Side-chain substitutions in a nanobody designed against a MafI family immunity protein

The starting design was a 122-residue nanobody (VHH) modelled against a largely helical patch of a MafI family immunity protein. All structures and binding effects described here came from computation, not experiment.

Target: MYISEVKAELLRLLADSPIASPDVIELVREFVHVGEEGLAFDTLCSSIHEDDLPISRSFYERLVAIAPEVGMEESLDGLEELVREH

Starting nanobody: QVQLVESGGGLVQPGGSLRLSCAASGFISDTNMMGWYRQAPGKQRELVARFISEDKGVYADSVKGRFTISGDNAKNTVYLQMNSLKPEDTAVYYCNALERSSRYGTVIGSYWGQGTQVTVSS

Backbone model:
């Protein structure tokens, strides 16, 4: 996956996420724009985890798909338990 | 109740150095995720540097190798050492601090200093 595609998918994941905090949204966007895709992904995942935000199975699978692209598989820890099927 | 006190701006010749300081008060966290932004006339505000930990800062490409961010948790202060200054570094520099729900928690607020002018000119 090209780095431009990784950046675009991170921004789409952010937009599709349950994160409502404007400050978290801006921080994730900031990290994408300065080429810190790993920090962006970790910030996104950590915010979901710390606030116990429910996510869909398809959203979780998108996180799993991009995690190796940004080298941050550890950021997924605990997120599968937030998946809601309905 | 978070207040940010900035210092260290000024006029300097190209190639010179400045050190900016930003002390946070009323803040219950450490210096984690404090940072510096800048805005030149007619341009959008941009990230300059963000302090992550004693071992890591995040930098805009335009300042990598010239600027260094550091923190002092005992004083809740971050510093921006600015070396090899260029005319294009001329801007108002703003300190930013994040309020988090816990040390590793989500961001619940964002606070800004009043800004300090940095002018690099002959």
């Amino acid at each position: 996956m090209y780095i431009s595609e990784v950046k675009a998918e991170l921004l789409r994941l952010l937009a599709d996420s349950p994160i409502a905090s404007p400050d978290v949204i801006e921080l994730v966007r900031e990290f994408v724009h300065v080429g810190e895709e790993g920090l962006a992904f970790d910030t996104l995942c950590s915010s979901i985890h710390e606030d116990d935000l429910p996510i869909s199975r398809s959203f979780y699978e998108r996180l799993v798909a991009i995690a190796p692209e940004v080298g941050m598989e550890e950021s997924l820890d605990g997120l599968e338990e937030l998946v809601r099927e309905h | 109740q978070v207040q940010l006190v900035e210092s260290g701006g000024g006029l300097v010749q190209p190639g010179g150095s400045l050190r900016l300081s930003c002390a946070a008060s009323g803040f219950i966290s450490d210096t984690n995720m404090m940072g510096w932004y800048r805005q030149a006339p007619g341009k959008q505000r941009e990230l300059v540097a963000r302090f992550i930990s004693e071992d890591k800062g995040v930098y805009a490409d335009s300042v990598k190798g010239r600027f260094t961010i550091s923190g002092d948790n005992a004083k809740n202060t971050v510093y921006l050492q600015m070396n090899s200054l260029k005319p294009e570094d001329t801007a108002v520099y703003y300190c930013n601090a994040l309020e988090r729900s816990s040390r590793y928690g989500t961001v619940i607020g964002s606070y800004w200093g009043q800004g300090t002018q940095v002018t690099v000119s002959s």

Residues are numbered sequentially along each chain, without an antibody numbering scheme. In the starting complex, the nanobody's M33 (CDR1), R50 and V58 (both CDR2) lay against target F31. R50 also touched target L27 and formed a salt bridge with target E30, which accepted a hydrogen bond from framework Y37. Framework L47 met target V34, and K56 in CDR2 paired with target E36. In CDR3, T106 hydrogen-bonded to target S47, while V107 rested on target D23 and V24. Each variant was made from, and compared with, the best design up to that point, called the current lead.

1. The CDR1 substitution T31R left predicted binding essentially unchanged. Neither threonine nor arginine made a lasting contact with the target, so the added charge apparently had no partner. Binder T106 gained a contact with target E50, but the starting design remained the current lead.

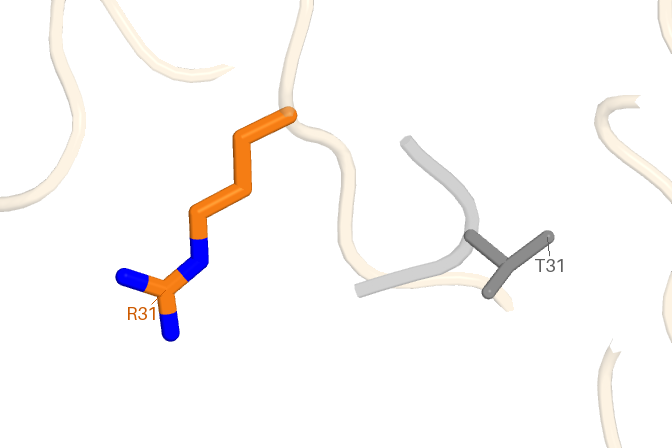
T31R, with the old binder overlaid on the new pose and no target residue near enough to draw; close-ups show old side chains in gray, new ones in orange and target residues in blue. In every panel, a dashed line is a polar contact in that particular model; only those that persist from model to model count as bonds in the text.

2. With R50Y in CDR2, the nanobody was less likely to bind, by the model. Arginine had laid its chain against target L27 and F31 while pairing its charge with target E30. The variant could not be placed reliably and was dropped. Tyrosine cannot form that salt bridge, a plausible cause of the loss.

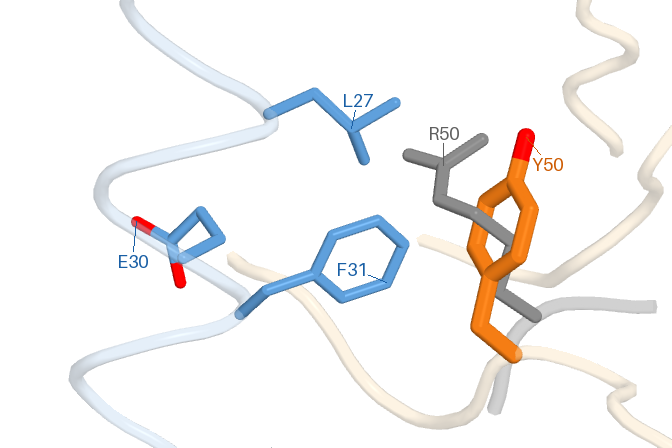
R50Y with target L27, E30 and F31.

3. G109I, in CDR3, was predicted to bind more weakly. Glycine had only grazed target D23, and the isoleucine variant yielded no dependable binding geometry. A bulky, branched side chain may have crowded this part of the loop, and glycine was retained.

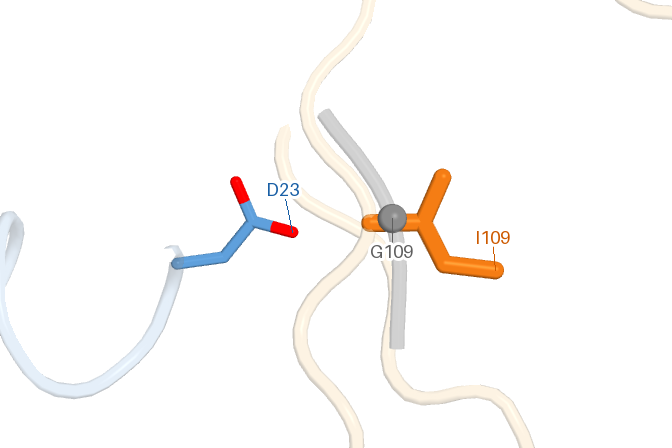
G109I beside target D23, with the variant overlaid on the earlier design's pose.

4. G109F, at the same position, also made binding less likely in the model. Again the placement of the nanobody became uncertain, so no new contacts could be assigned. Two differently shaped hydrophobic residues had now fared poorly, suggesting little room for bulk near target D23.

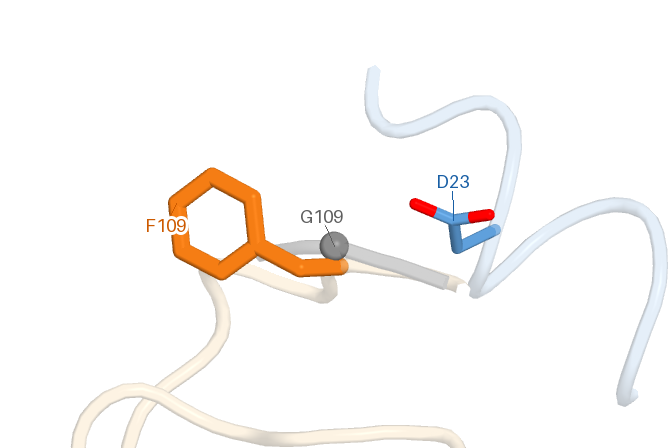
G109F beside target D23, with the variant overlaid on the earlier design's pose.

5. The CDR3 substitution V107T weakened predicted binding. Valine had nestled against target D23 and V24, with its backbone hydrogen-bonded to target S21, whereas the variant had no trustworthy pose. Threonine has nearly the same shape but exchanges a methyl for a hydroxyl, so the site probably preferred a nonpolar surface. Valine stayed.

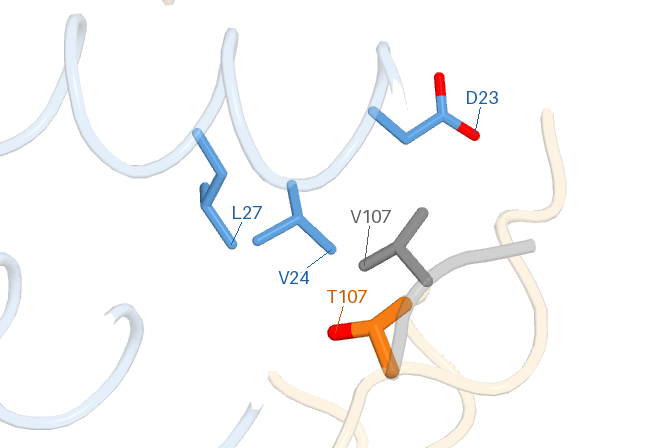
V107T with target D23, V24 and L27.

6. The variant carrying M33F in CDR1 was predicted to bind more tightly. Methionine had touched target F31; phenylalanine kept that contact and reached target L27 as well. A broad, rigid ring probably covered this hydrophobic helix face better than a flexible chain did. Elsewhere, binder T106 met target E50, and binder Y37 lost its packing against target E30. This variant became the current lead.

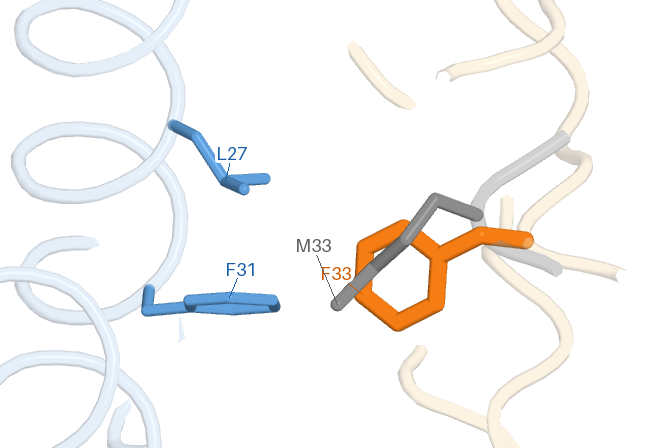
M33F with target L27 and F31.

7. L98F, in CDR3, made the nanobody far more likely to bind, by the model. Leucine had contacted only target L27, but phenylalanine spread across target D23, E26 and L27. Even acidic residues have nonpolar carbons near the backbone, and the ring probably exploited these as a continuation of the hydrophobic surface. Binder T106 gained a backbone hydrogen bond to target E50, while binder R50 drew away from target L27 and F31. L98F was carried forward with M33F.

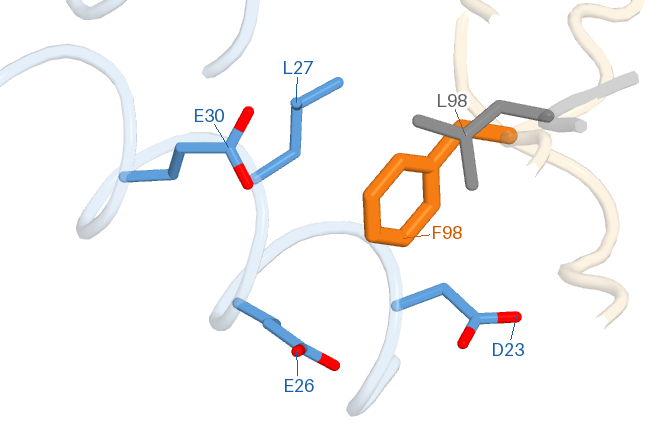
L98F with target D23, E26, L27 and E30.

8. S102N, further along CDR3, made no appreciable difference to predicted binding. Serine had scarcely reached target E50, whereas asparagine hydrogen-bonded to it. Such a bond may gain little when both partners must give up bonds to water to form it. The current lead was unchanged.

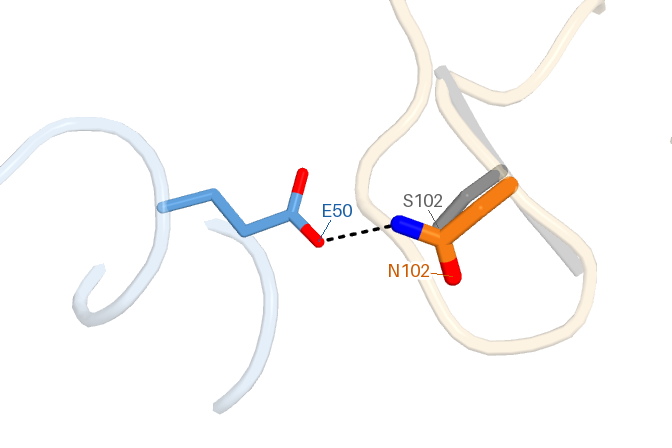
S102N with target E50.

9. The CDR3 variant S110R was predicted to bind much more weakly. Serine had held target D23 through both backbone and side-chain hydrogen bonds. Arginine gave these up to lie along target E26 and form a salt bridge there. Binder F98 lost its own contact with that glutamate, and binder T106 lost its backbone bond to target E50. The new charge pair apparently could not repay the lost anchoring and disturbed packing, so serine was kept.

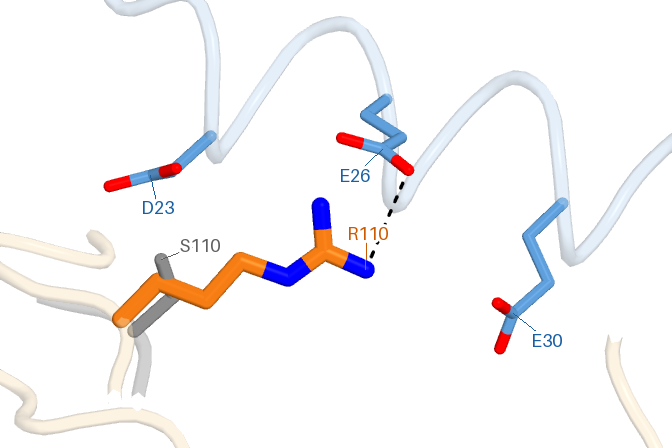
S110R with target D23, E26 and E30.

10. S101N, also in CDR3, lowered the modelled likelihood of binding. Serine had hydrogen-bonded to target E50, but asparagine merely brushed it, and the backbone bond from binder T106 to the same glutamate disappeared. The amide was probably poorly placed to preserve the polar link, and the substitution was set aside.

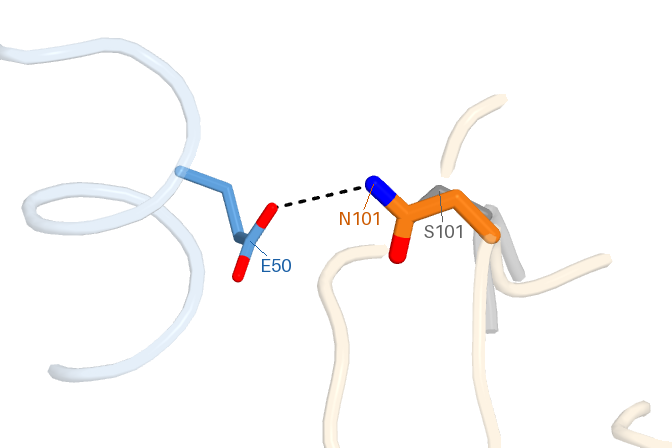
S101N with target E50.

11. With S101R instead, predicted binding was about equal to that of the current lead. Arginine replaced the serine's hydrogen bond with salt bridges to target E50 and D51. Together with the asparagine variant, this suggested that the position needed a good polar link to target E50, but that charge offered no extra benefit. Serine remained.

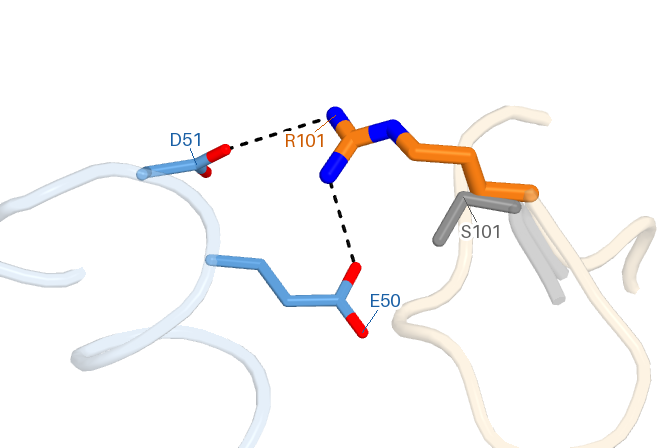
S101R with target E50 and D51.

12. R100M, in CDR3, gave a variant predicted to bind more tightly. Arginine had found no stable partner on the target, while methionine settled against target L27, plausibly because an uncharged, flexible chain suited that hydrophobic surface. The surroundings shifted too: binder V107 reached target L27 and binder Y104 met target D42. In exchange, binder F33 left target L27, binder I52 left target F31, and binder T106 lost its backbone bond to target E50. The variant, now carrying M33F, L98F and R100M, became the current lead.

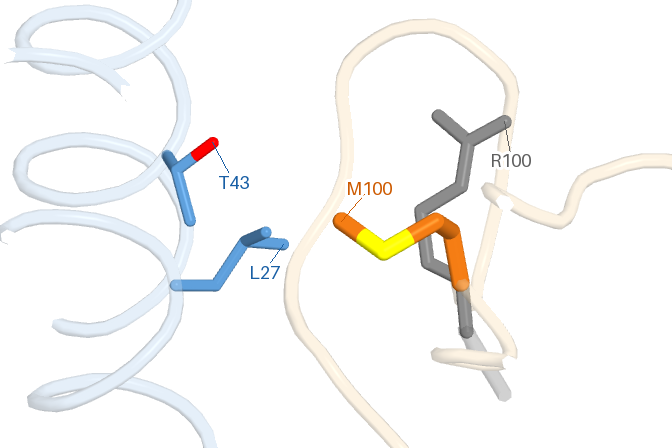
R100M with target L27 and T43.

13. G109A had no clear effect on predicted binding. Like glycine, alanine made only glancing contact with target D23. This CDR3 position thus tolerated a methyl group, consistent with size being the difficulty for isoleucine and phenylalanine. It was not adopted.

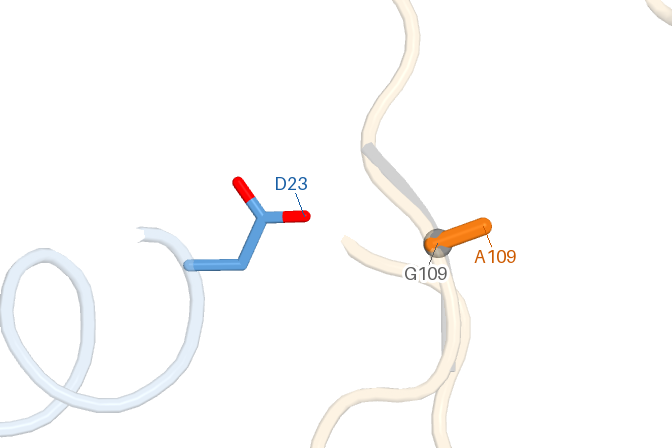
G109A with target D23.

14. The CDR2 variant I52F was less likely to bind, by the model. Isoleucine had rested on target L39; phenylalanine instead contacted target L27, E30, F31 and V34. Binder F33, R50 and K56 also gained packing, but binder Y37 lost its hydrogen bond to target E30. The ring may have disturbed a better arrangement, although the contacts did not settle the cause. Broader contact was no guarantee of improvement, and isoleucine was kept.

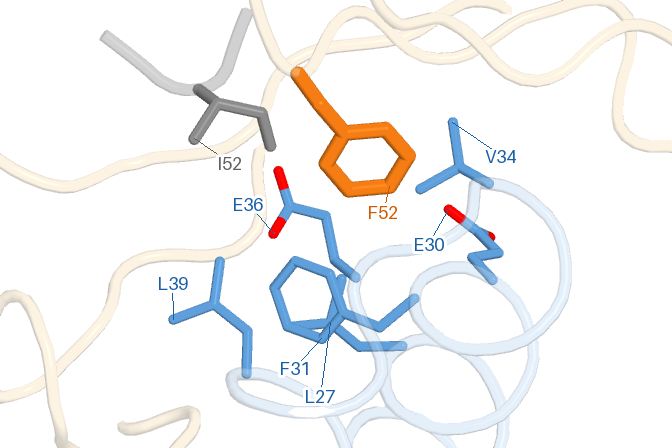
I52F with target L27, E30, F31, V34, E36 and L39.

15. Predicted binding held steady with V58H in CDR2. Valine had lain against target V34 and E36, whereas histidine touched target E30, H33 and V34. One set of contacts at the helix end seemed to serve as well as the other, and the current lead stood.

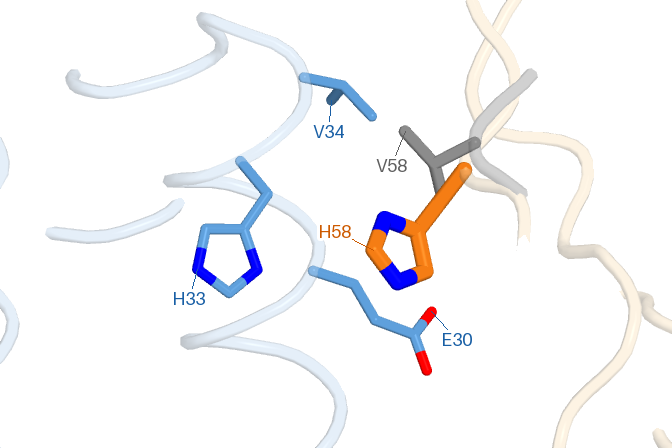
V58H with target E30, H33 and V34, the old binder overlaid on the new pose.

16. Y104R, in CDR3, left the nanobody about as likely to bind in the model. Tyrosine had leaned on target D42, with its backbone hydrogen-bonded to target S46. Arginine kept the packing and added a salt bridge to target D42, while the backbone bond to target S46 passed to binder G105. Binder T106 also bonded to target S47, and binder S110 packed against target D23. These additions brought no net gain, and tyrosine stayed.

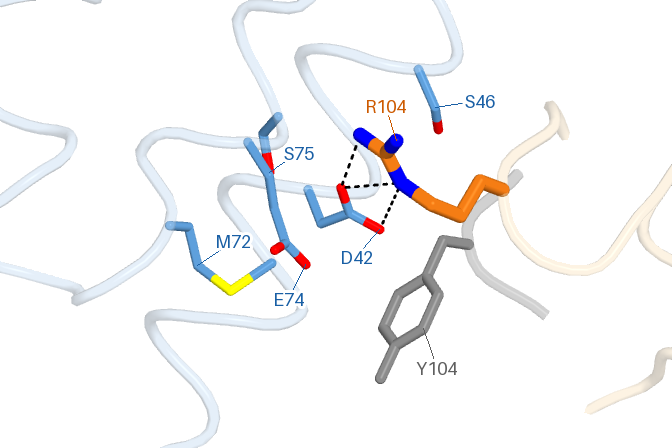
Y104R with target D42, S46, M72, E74 and S75.

17. Y104N likewise produced no distinct change in predicted binding and was not adopted. Asparagine lost the packing against target D42 but preserved the backbone hydrogen bond to target S46. With aromatic, charged and small polar residues all performing similarly, this side chain probably contributed little.

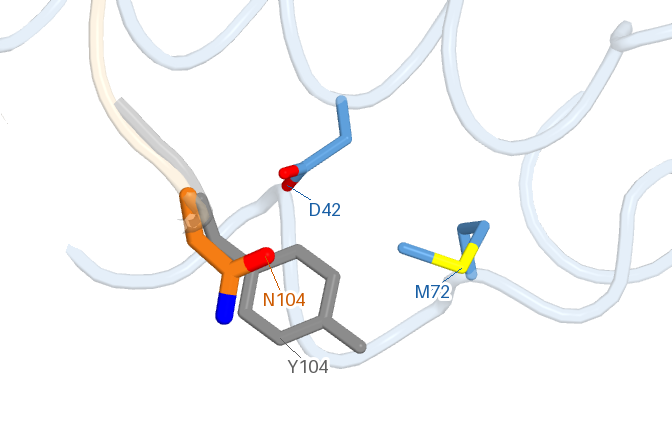
Y104N with target D42 and M72.

The best design overall combined M33F, L98F and R100M. It had a confidently modelled interface and was predicted to bind far more tightly than the starting nanobody.

Final nanobody: QVQLVESGGGLVQPGGSLRLSCAASGFISDTNFMGWYRQAPGKQRELVARFISEDKGVYADSVKGRFTISGDNAKNTVYLQMNSLKPEDTAVYYCNAFEMSSRYGTVIGSYWGQGTQVTVSS

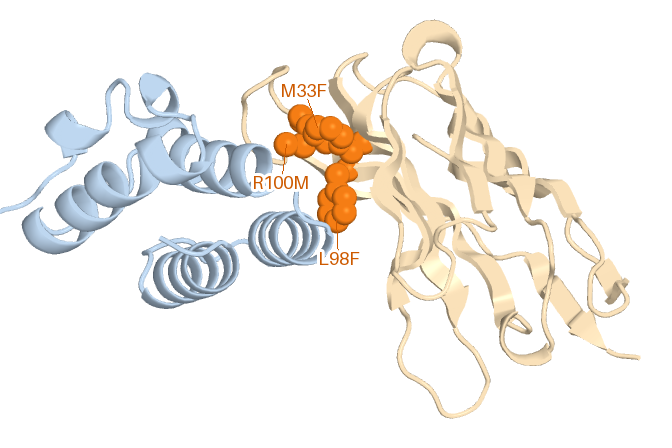
The final complex, with the target in pale blue, the nanobody in pale orange and the side chains that differ from the start as orange spheres.

Against this target, the predictions favored hydrophobic coverage of the helix face running from D23 through L27 to F31. In the binder, that meant phenylalanine at 98 across target D23, E26 and L27, phenylalanine at 33 against target F31 and L39, methionine at 100 on target L27, and nonpolar valine at 107 beside target V24. They also favored keeping specific polar links: binder R50 and Y37 to target E30, binder S110 to target D23, and serine or arginine at binder 101 to target E50. The salt bridge from binder K56 to target E36 was present in both the starting and final designs but was not tested. Binder positions 31, 58, 102 and 104 tolerated the changes tried.

The predictions disfavored bulky residues at binder 109, aromatic replacements at 50 and 52, threonine at 107, asparagine at 101 and, most strongly, arginine at 110. Although the site was acidic, no added arginine improved predicted binding. The gains came from fitting nonpolar side chains around target L27 and F31 while preserving the polar anchors beside them.